Client: The target is 7,8-dihydroneopterin aldolase from Gammaproteobacteria.

Target sequence: MDKVFIKGLEVDAVIGVYDWEKQVRQPLVFDLEMAWNIRVAAQTDDLMHALNYQAVAEFVERFVREQHFQLLESLLDRLADSLMQEFGMPWLSIQVEKPAVVPQARAVGLRIERGDEF

Starting minibinder: SRAQRRKLREIIEIFRNLLRYRSRQIAAIEESGDTSPRARRKLARYREQFEETAEIGARLIREVLAE

Predicted complex (target, then binder):
């Protein structure tokens, strides 16, 4: 299945279990891959048949900014459900990185996959 | 106290990492030479986040020292 992707989407979020995390916005970096049949848009050169990746990015930004999560697991699980419901892609992969919580690491993160690629 | 010193080290190190990340965000735009309205808004946002992060870190340090 063809895929549309967004890489390196930076969103500032309140996230984590520690008291200091609840008081600061942390950068999160998202990478998304979304199954989407691109053939009709390619054949017609018509934006209405394409997955609107700008709208997807804006949706992710709003979703993350409007909600506070303690766990990346909860954030990704609910974000994936909301994206699939709003945009209708049959399959989605989301990776998120949280760059500062483990001082000796560049980042920690989570990657999930939802739906049926075929 | 030992607990206090450990807590201070953790806050300082984590906020140092956050501020380093914010600095790289700012530097990437400045080094790109992009002066478009979009780039200027992003730069302003990153600078605001840097300042806010620094203020919060300083406040948390003061709170631990007052314990």
């Amino acid at each position: 299945m063809d895929k549309v992707f967004i890489k390196g989407l930076e969103v500032d979020a309140v996230i984590g279990v520690y008291d200091w995390e609840k008081q600061v916005r942390q950068p999160l970096v998202f990478d998304l891959e979304m199954a989407w049949n691109i053939r009709v848009a390619a054949q017609t050169d018509d934006l209405m048949h394409a997955l609107n990746y700008q709208a997807v990015a804006e949706f992710v930004e709003r979703f993350v900014r409007e909600q506070h999560f303690q766990l990346l697991e909860s954030l990704l699980d609910r974000l994936a459900d909301s994206l699939m419901q709003e945009f209708g892609m049959p399959w989605l992969s989301i990776q998120v990185e949280k760059p500062a919580v483990v001082p000796q690491a560049r980042a920690v993160g989570l990657r999930i996959e939802r739906g049926d690629e075929f | 106290s030992r607990a206090q010193r450990r807590k201070l080290r953790e806050i300082i190190e984590i906020f140092r990492n956050l501020l380093r990340y914010r600095s790289r965000q700012i530097a990437a735009i400045e080094e790109s030479g992009d002066t478009s309205p979009r780039a200027r808004r992003k730069l302003a946002r990153y600078r605001e986040q840097f300042e806010e992060t620094a203020e919060i870190g300083a406040r948390l340090i003061r709170e631990v020292l007052a314990e």

Consultant: Every structure and binding effect here is a computed prediction, not an experimental measurement.

Client: What happens in the first trial, with E52D, T53M and I56S in the binder's second helix?

Consultant: They are predicted to be tolerated, and the starting design remains the running best. Binder Ile56 rests against target Gln23 and Val24, whereas the smaller serine only grazes Val24. Position 53 trades a faint touch on target Val24 for one on Arg25, and position 52 has no lasting contact either way.

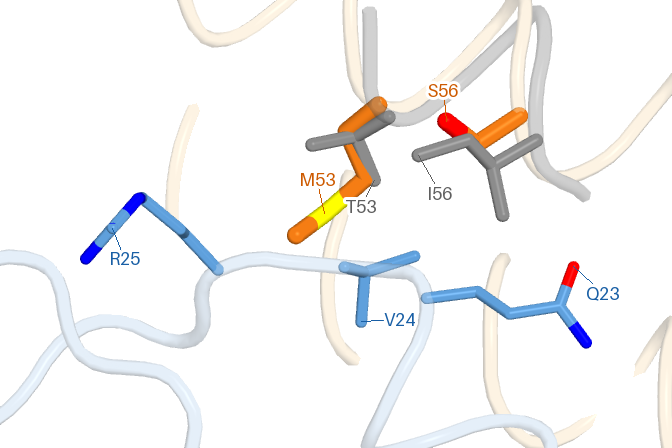
I56S and T53M near target Gln23, Val24 and Arg25, with old side chains gray, new ones orange and target residues blue. Throughout, dashed lines are the polar contacts of just the one model drawn; the discussion ignores those that don't recur across predictions.

Client: What about L18V and Q25H in the first helix, with L60M in the second?

Consultant: These are expected to reduce affinity. Originally, binder Leu18 brushes target Trp20, Gln26, Pro27 and Ala100, binder Gln25 hydrogen-bonds to target Glu10, and binder Leu60 leans on target Trp20. The variant has no reliable bound arrangement, and no single edit can be blamed.

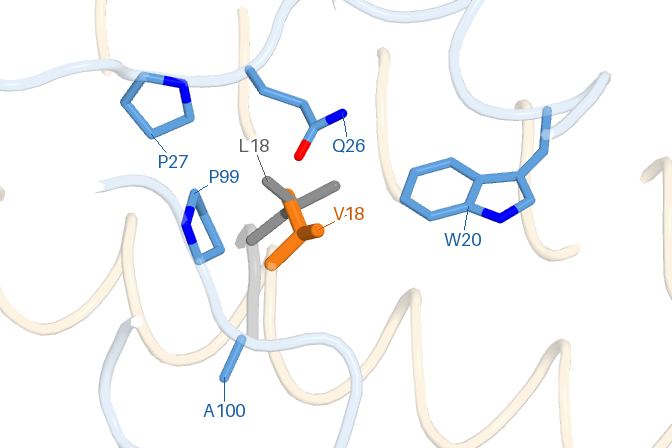
L18V beside target Trp20, Gln26, Pro27 and Ala100.

Client: And L18E alone?

Consultant: The modelled interaction gets weaker. The binder can no longer be placed with confidence. Leucine's contacts are light, but its neighbours are largely nonpolar, so a carboxylate probably loses water there without finding a compensating partner.

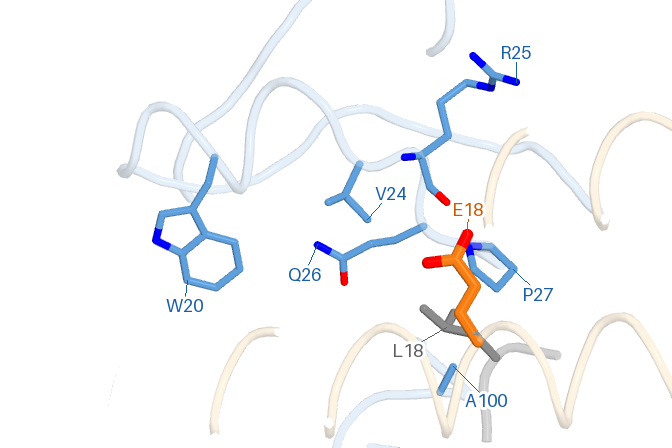
L18E among target Trp20, Val24, Gln26 and Pro27.

Client: How do E13S, L18K and Q25G fare in the first helix?

Consultant: They are predicted to be harmful, with no dependable pose. Binder Glu13 has no stable contact to lose. Likelier causes are another charge at position 18, or glycine, which loosens helices and cannot make glutamine's side-chain bond to target Glu10.

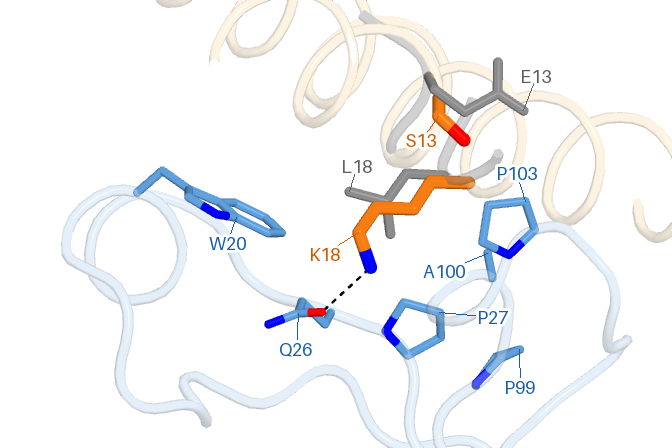
L18K and E13S with target Trp20, Pro27, Ala100 and Pro103.

Client: Suppose L18V comes with E52D and T53I?

Consultant: That combination is predicted to be damaging, and its placement is uncertain. Short, branched valine may miss the surface that binder Leu18 reaches. However, binder Thr53, which grazes target Val24, also changes, so the cause is not isolated.

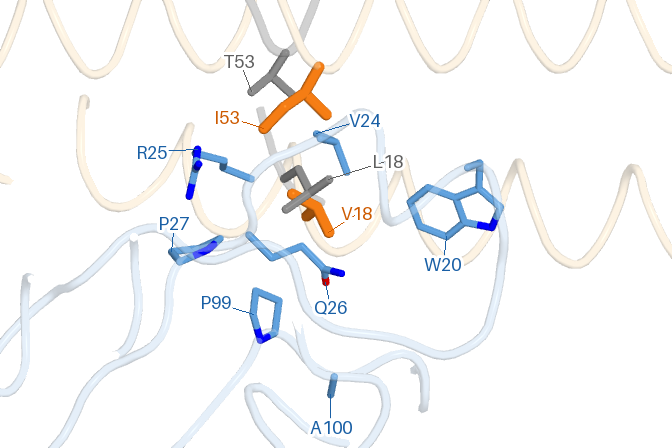
L18V and T53I near target Trp20, Val24 and Pro27.

Client: What do E13F, N17L and Y21V do along the first helix?

Consultant: They are predicted to be harmless, leaving the running best unchanged. Binder Phe13 gains contact with target Val101 and Pro103. Position 17 goes from skimming target Ala100 and Pro103 to resting on Pro99, while position 21 keeps target Pro27 and Pro99. Binder Gln25 loses its bond to target Glu10, perhaps offsetting the added packing.

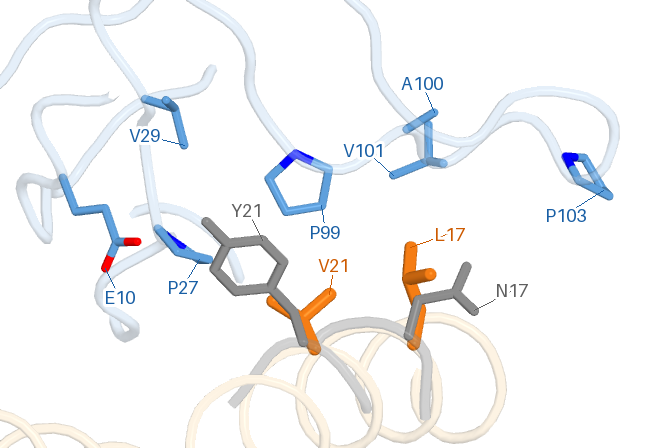
Y21V and N17L facing target Pro27, Pro99, Ala100 and Pro103.

Client: And Y21I by itself?

Consultant: The modelled interaction stays about the same, so the edit is not kept. Isoleucine covers target Pro27 and Pro99 as tyrosine does, suggesting an aromatic ring is optional. Binder Phe15 loses target Val24, and binder Tyr46 its bond to target Glu10, at no evident net cost.

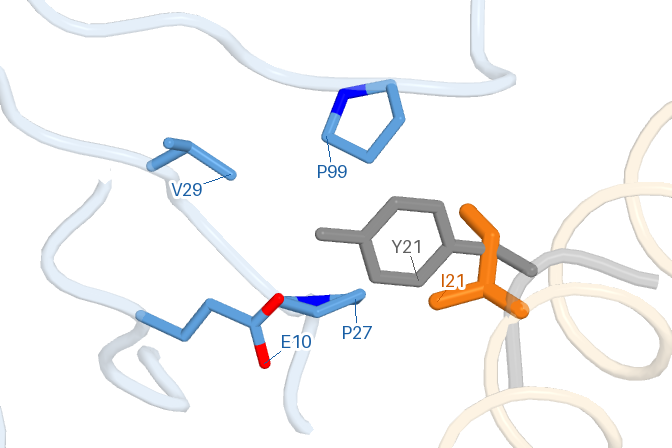
Y21I with target Glu10, Pro27, Val29 and Pro99.

Client: How about E13W and I14L in the first helix, plus R45M in the second?

Consultant: This set is predicted to be tolerated, without displacing the running best. The pose shifts: binder Trp13 reaches target Pro103, position 14 adds target Val101 to Trp20, and binder Ile11 also meets that tryptophan. These gains may balance the losses, namely the salt bridge from binder Arg45 to target Asp12, binder Tyr21's contact with target Pro99, and binder Tyr46's hydrogen bond.

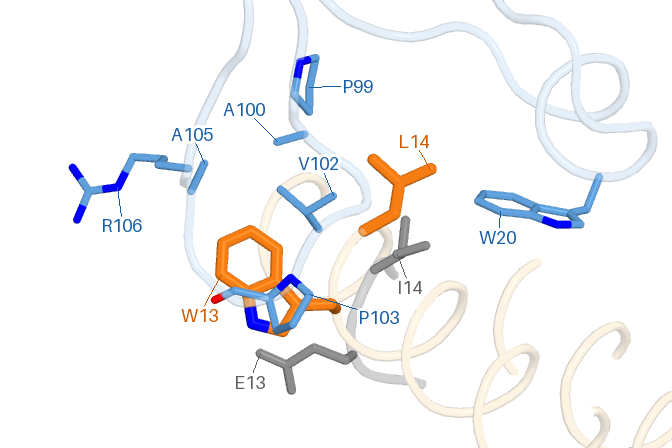
I14L and E13W near target Trp20, Ala100 and Pro103.

Client: What does Y21Q do?

Consultant: It is expected to reduce affinity, and no convincing pose emerges. Tyrosine, valine and isoleucine all offer nonpolar surface to target Pro27 and Pro99. Glutamine's polar amide presumably suits those rings less well.

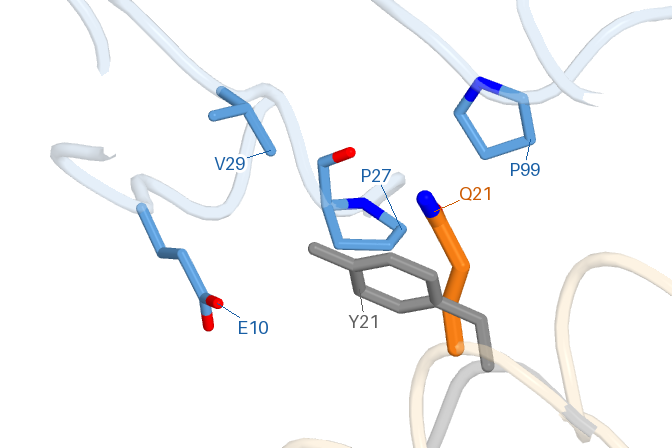
Y21Q beside target Pro27, Val29 and Pro99.

Client: What comes of A3R, R22W and Q25K, all in the first helix?

Consultant: The modelled interaction gets stronger, and this becomes the running best. Binder Trp22 keeps target Pro27 but gives up arginine's salt bridge to target Asp12 and its bond to the target Arg25 backbone. Binder Lys25 turns a hydrogen bond with target Glu10 into a salt bridge, and binder Arg45 now pairs with that glutamate too. Position 3 stays off the interface. Better charge pairing is plausible, though the edits share the credit.

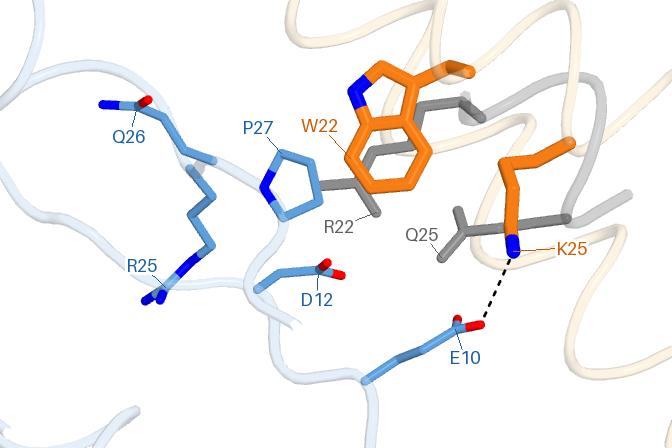
R22W and Q25K opposite target Glu10, Asp12, Arg25 and Pro27.

Client: On that design, what about I14F, L18T and A27L in the same helix?

Consultant: They are predicted to be advantageous, and all carry forward. Where binder Ile14 meets only target Trp20, the broader phenylalanine also reaches target Glu21, Val24 and Gln26. Binder Lys7, Glu10 and Ile11 close around the tryptophan too. Position 18 goes from packing against target Val24 in the preceding design to grazing Ala100, and position 27 makes no steady contact.

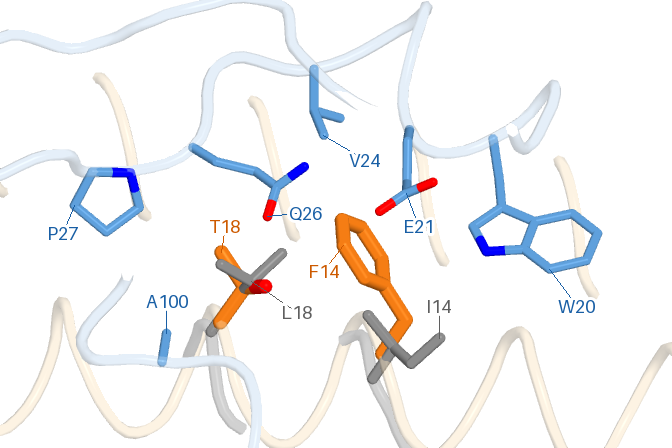
I14F and L18T among target Trp20, Glu21, Val24, Gln26 and Ala100.

Client: And R45Y in the second helix?

Consultant: It is predicted to be severely damaging, with no trustworthy pose. Binder Arg45 bridges target Glu10 and Asp12, and neutral tyrosine presumably cannot replace that attraction.

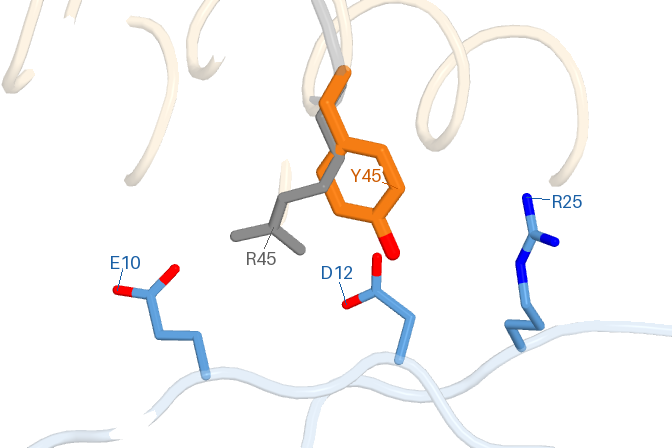
R45Y laid onto the earlier design's pose, near target Glu10, Asp12 and Arg25.

Client: What of E10Y and I11V in the first helix, with Y46A in the second?

Consultant: The modelled interaction gets much weaker, and the binder's position is unresolved. Binder Glu10 and Ile11 both lie against target Trp20, while alanine cannot make binder Tyr46's hydrogen bond to target Glu10. Disturbing either patch could be responsible.

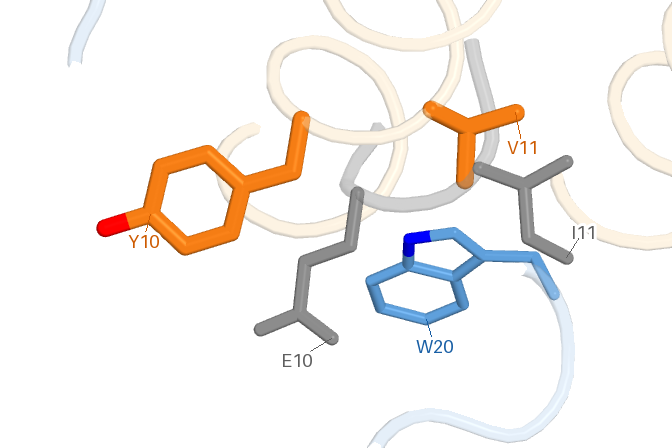
I11V and E10Y around target Trp20.

Client: What happens with T18L?

Consultant: Restoring leucine is expected to enhance affinity greatly, giving a new running best. Binder Thr18 only skims target Ala100, whereas leucine sits against target Pro27. Its nonpolar reach and preference for helices probably both help. This suggests the earlier gain comes despite L18T, more likely from I14F than from A27L, which lacks contacts.

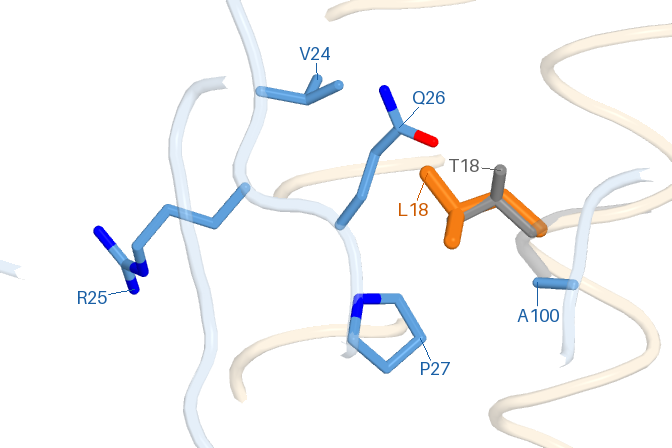
T18L beside target Val24, Gln26, Pro27 and Ala100.

Client: How does N17M in the first helix fare with Q49R and I56L in the second?

Consultant: Together they are predicted to be very harmful. Binder Asn17 hydrogen-bonds to the target Val101 backbone and touches Pro103; methionine packs against target Ala100 and Pro103 without that bond. Position 49, previously in slight contact, gains a salt bridge to target Asp12 but brings positive charge near target Arg25. Position 56 keeps its partners, while binder Leu60 loses target Gln23. The missing bond or the repulsion may outweigh the gains.

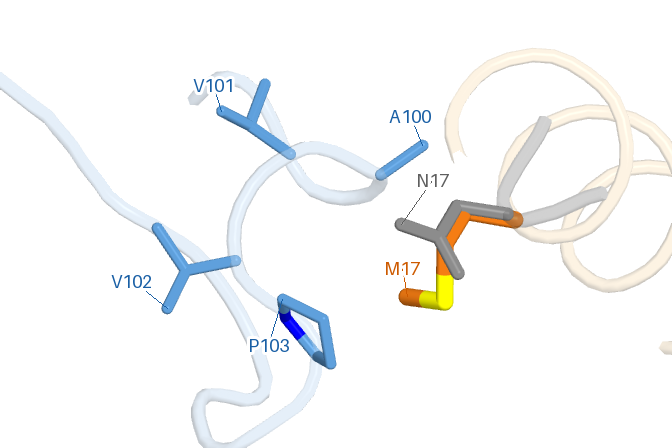
N17M against target Ala100, Val101, Val102 and Pro103.

Client: And N17Q, L18I and S23G in the first helix?

Consultant: These are expected to reduce affinity sharply. Binder Gln17 touches target Ala100 but misses the backbone bond, position 18 moves from target Pro27 to Gln26, and binder Tyr21 loses target Ala100. Side-chain length and branching may matter, although glycine at position 23, outside the interface, could also destabilize the helix.

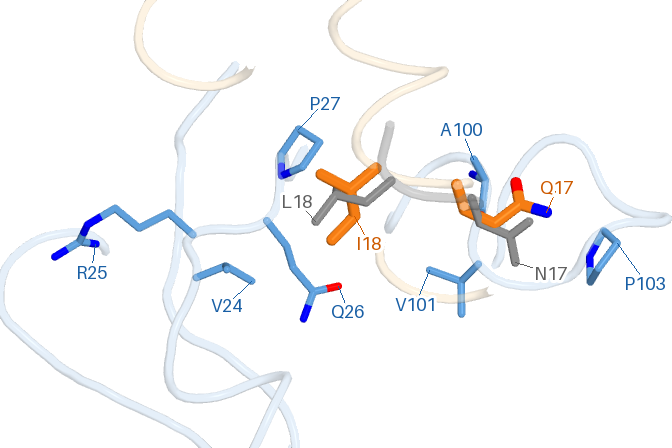
L18I and N17Q near target Gln26, Pro27, Ala100 and Val101.

Client: What about F14D?

Consultant: The modelled interaction gets far weaker. Aspartate touches and hydrogen-bonds to target Trp20 but loses target Glu21, Val24 and Gln26. Binder Lys7, Glu10 and Ile11 also lose the tryptophan. One polar bond apparently cannot replace the cluster around the phenyl ring.

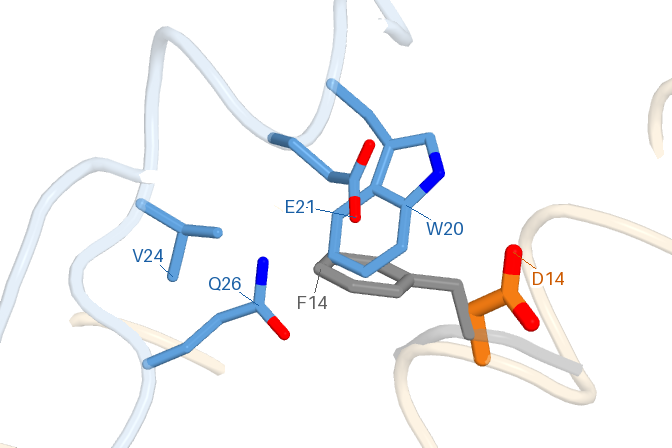
F14D with target Trp20, Glu21, Val24 and Gln26.

Client: And R45Y, now with binder Leu18 present?

Consultant: It is again predicted to be highly damaging. This time tyrosine rests on target Asp12 and hydrogen-bonds to it, but arginine's salt bridges vanish, as does binder Tyr46's bond to target Glu10. Methionine is tolerated here in the earlier combination, perhaps because it comes with added packing and before arginine bridges both acids.

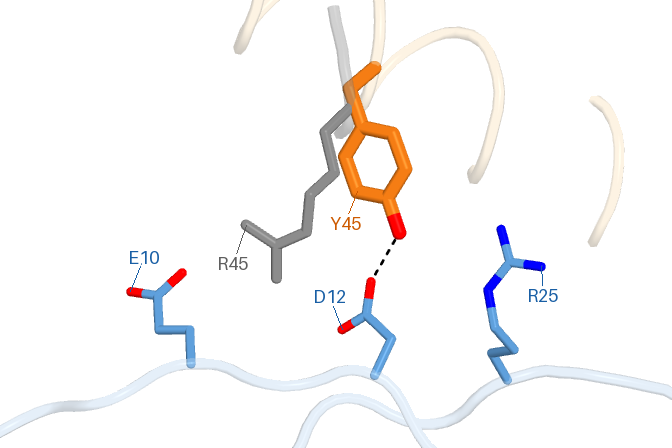
R45Y facing target Glu10, Asp12 and Arg25.

Client: Which design is best overall?

Consultant: The one from the T18L trial, predicted to bind far better than the start. It carries A3R, I14F, R22W, Q25K and A27L.

Final sequence: SRRQRRKLREIIEFFRNLLRYWSRKILAIEESGDTSPRARRKLARYREQFEETAEIGARLIREVLAE

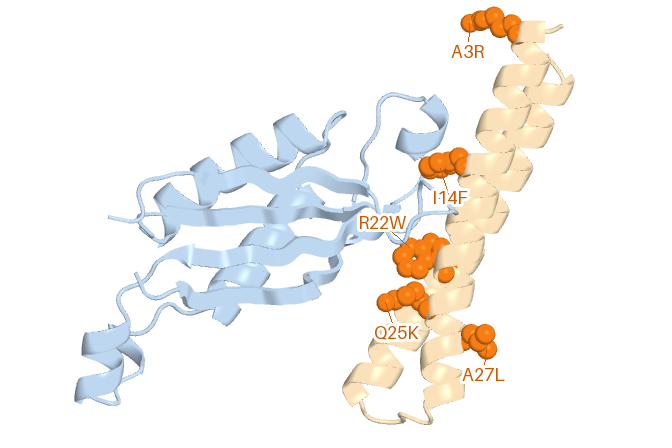
The final complex, with the target pale blue, the binder pale orange and side chains that differ from the start as orange spheres.

Client: So what does this target want from a binder?

Consultant: The predictions favor broad packing around target Trp20 and Val24, centred on binder Phe14 and supported by Lys7, Glu10, Ile11, Phe15 and Leu60. Target Pro27 suits nonpolar surface from binder Leu18, Tyr21 and Trp22. Target Glu10 and Asp12 favor the positive charges of binder Lys25 and Arg45, alongside Tyr46's hydrogen bond. Binder Asn17 appears worth keeping for its bond to the target backbone, though no trial isolates it.

They disfavor charged or beta-branched residues at binder position 18, aspartate at 14, glutamine at 21 and tyrosine at 45. Added contacts seem to offer little when they cost existing hydrogen bonds or bring like charges together, unless better pairing appears elsewhere.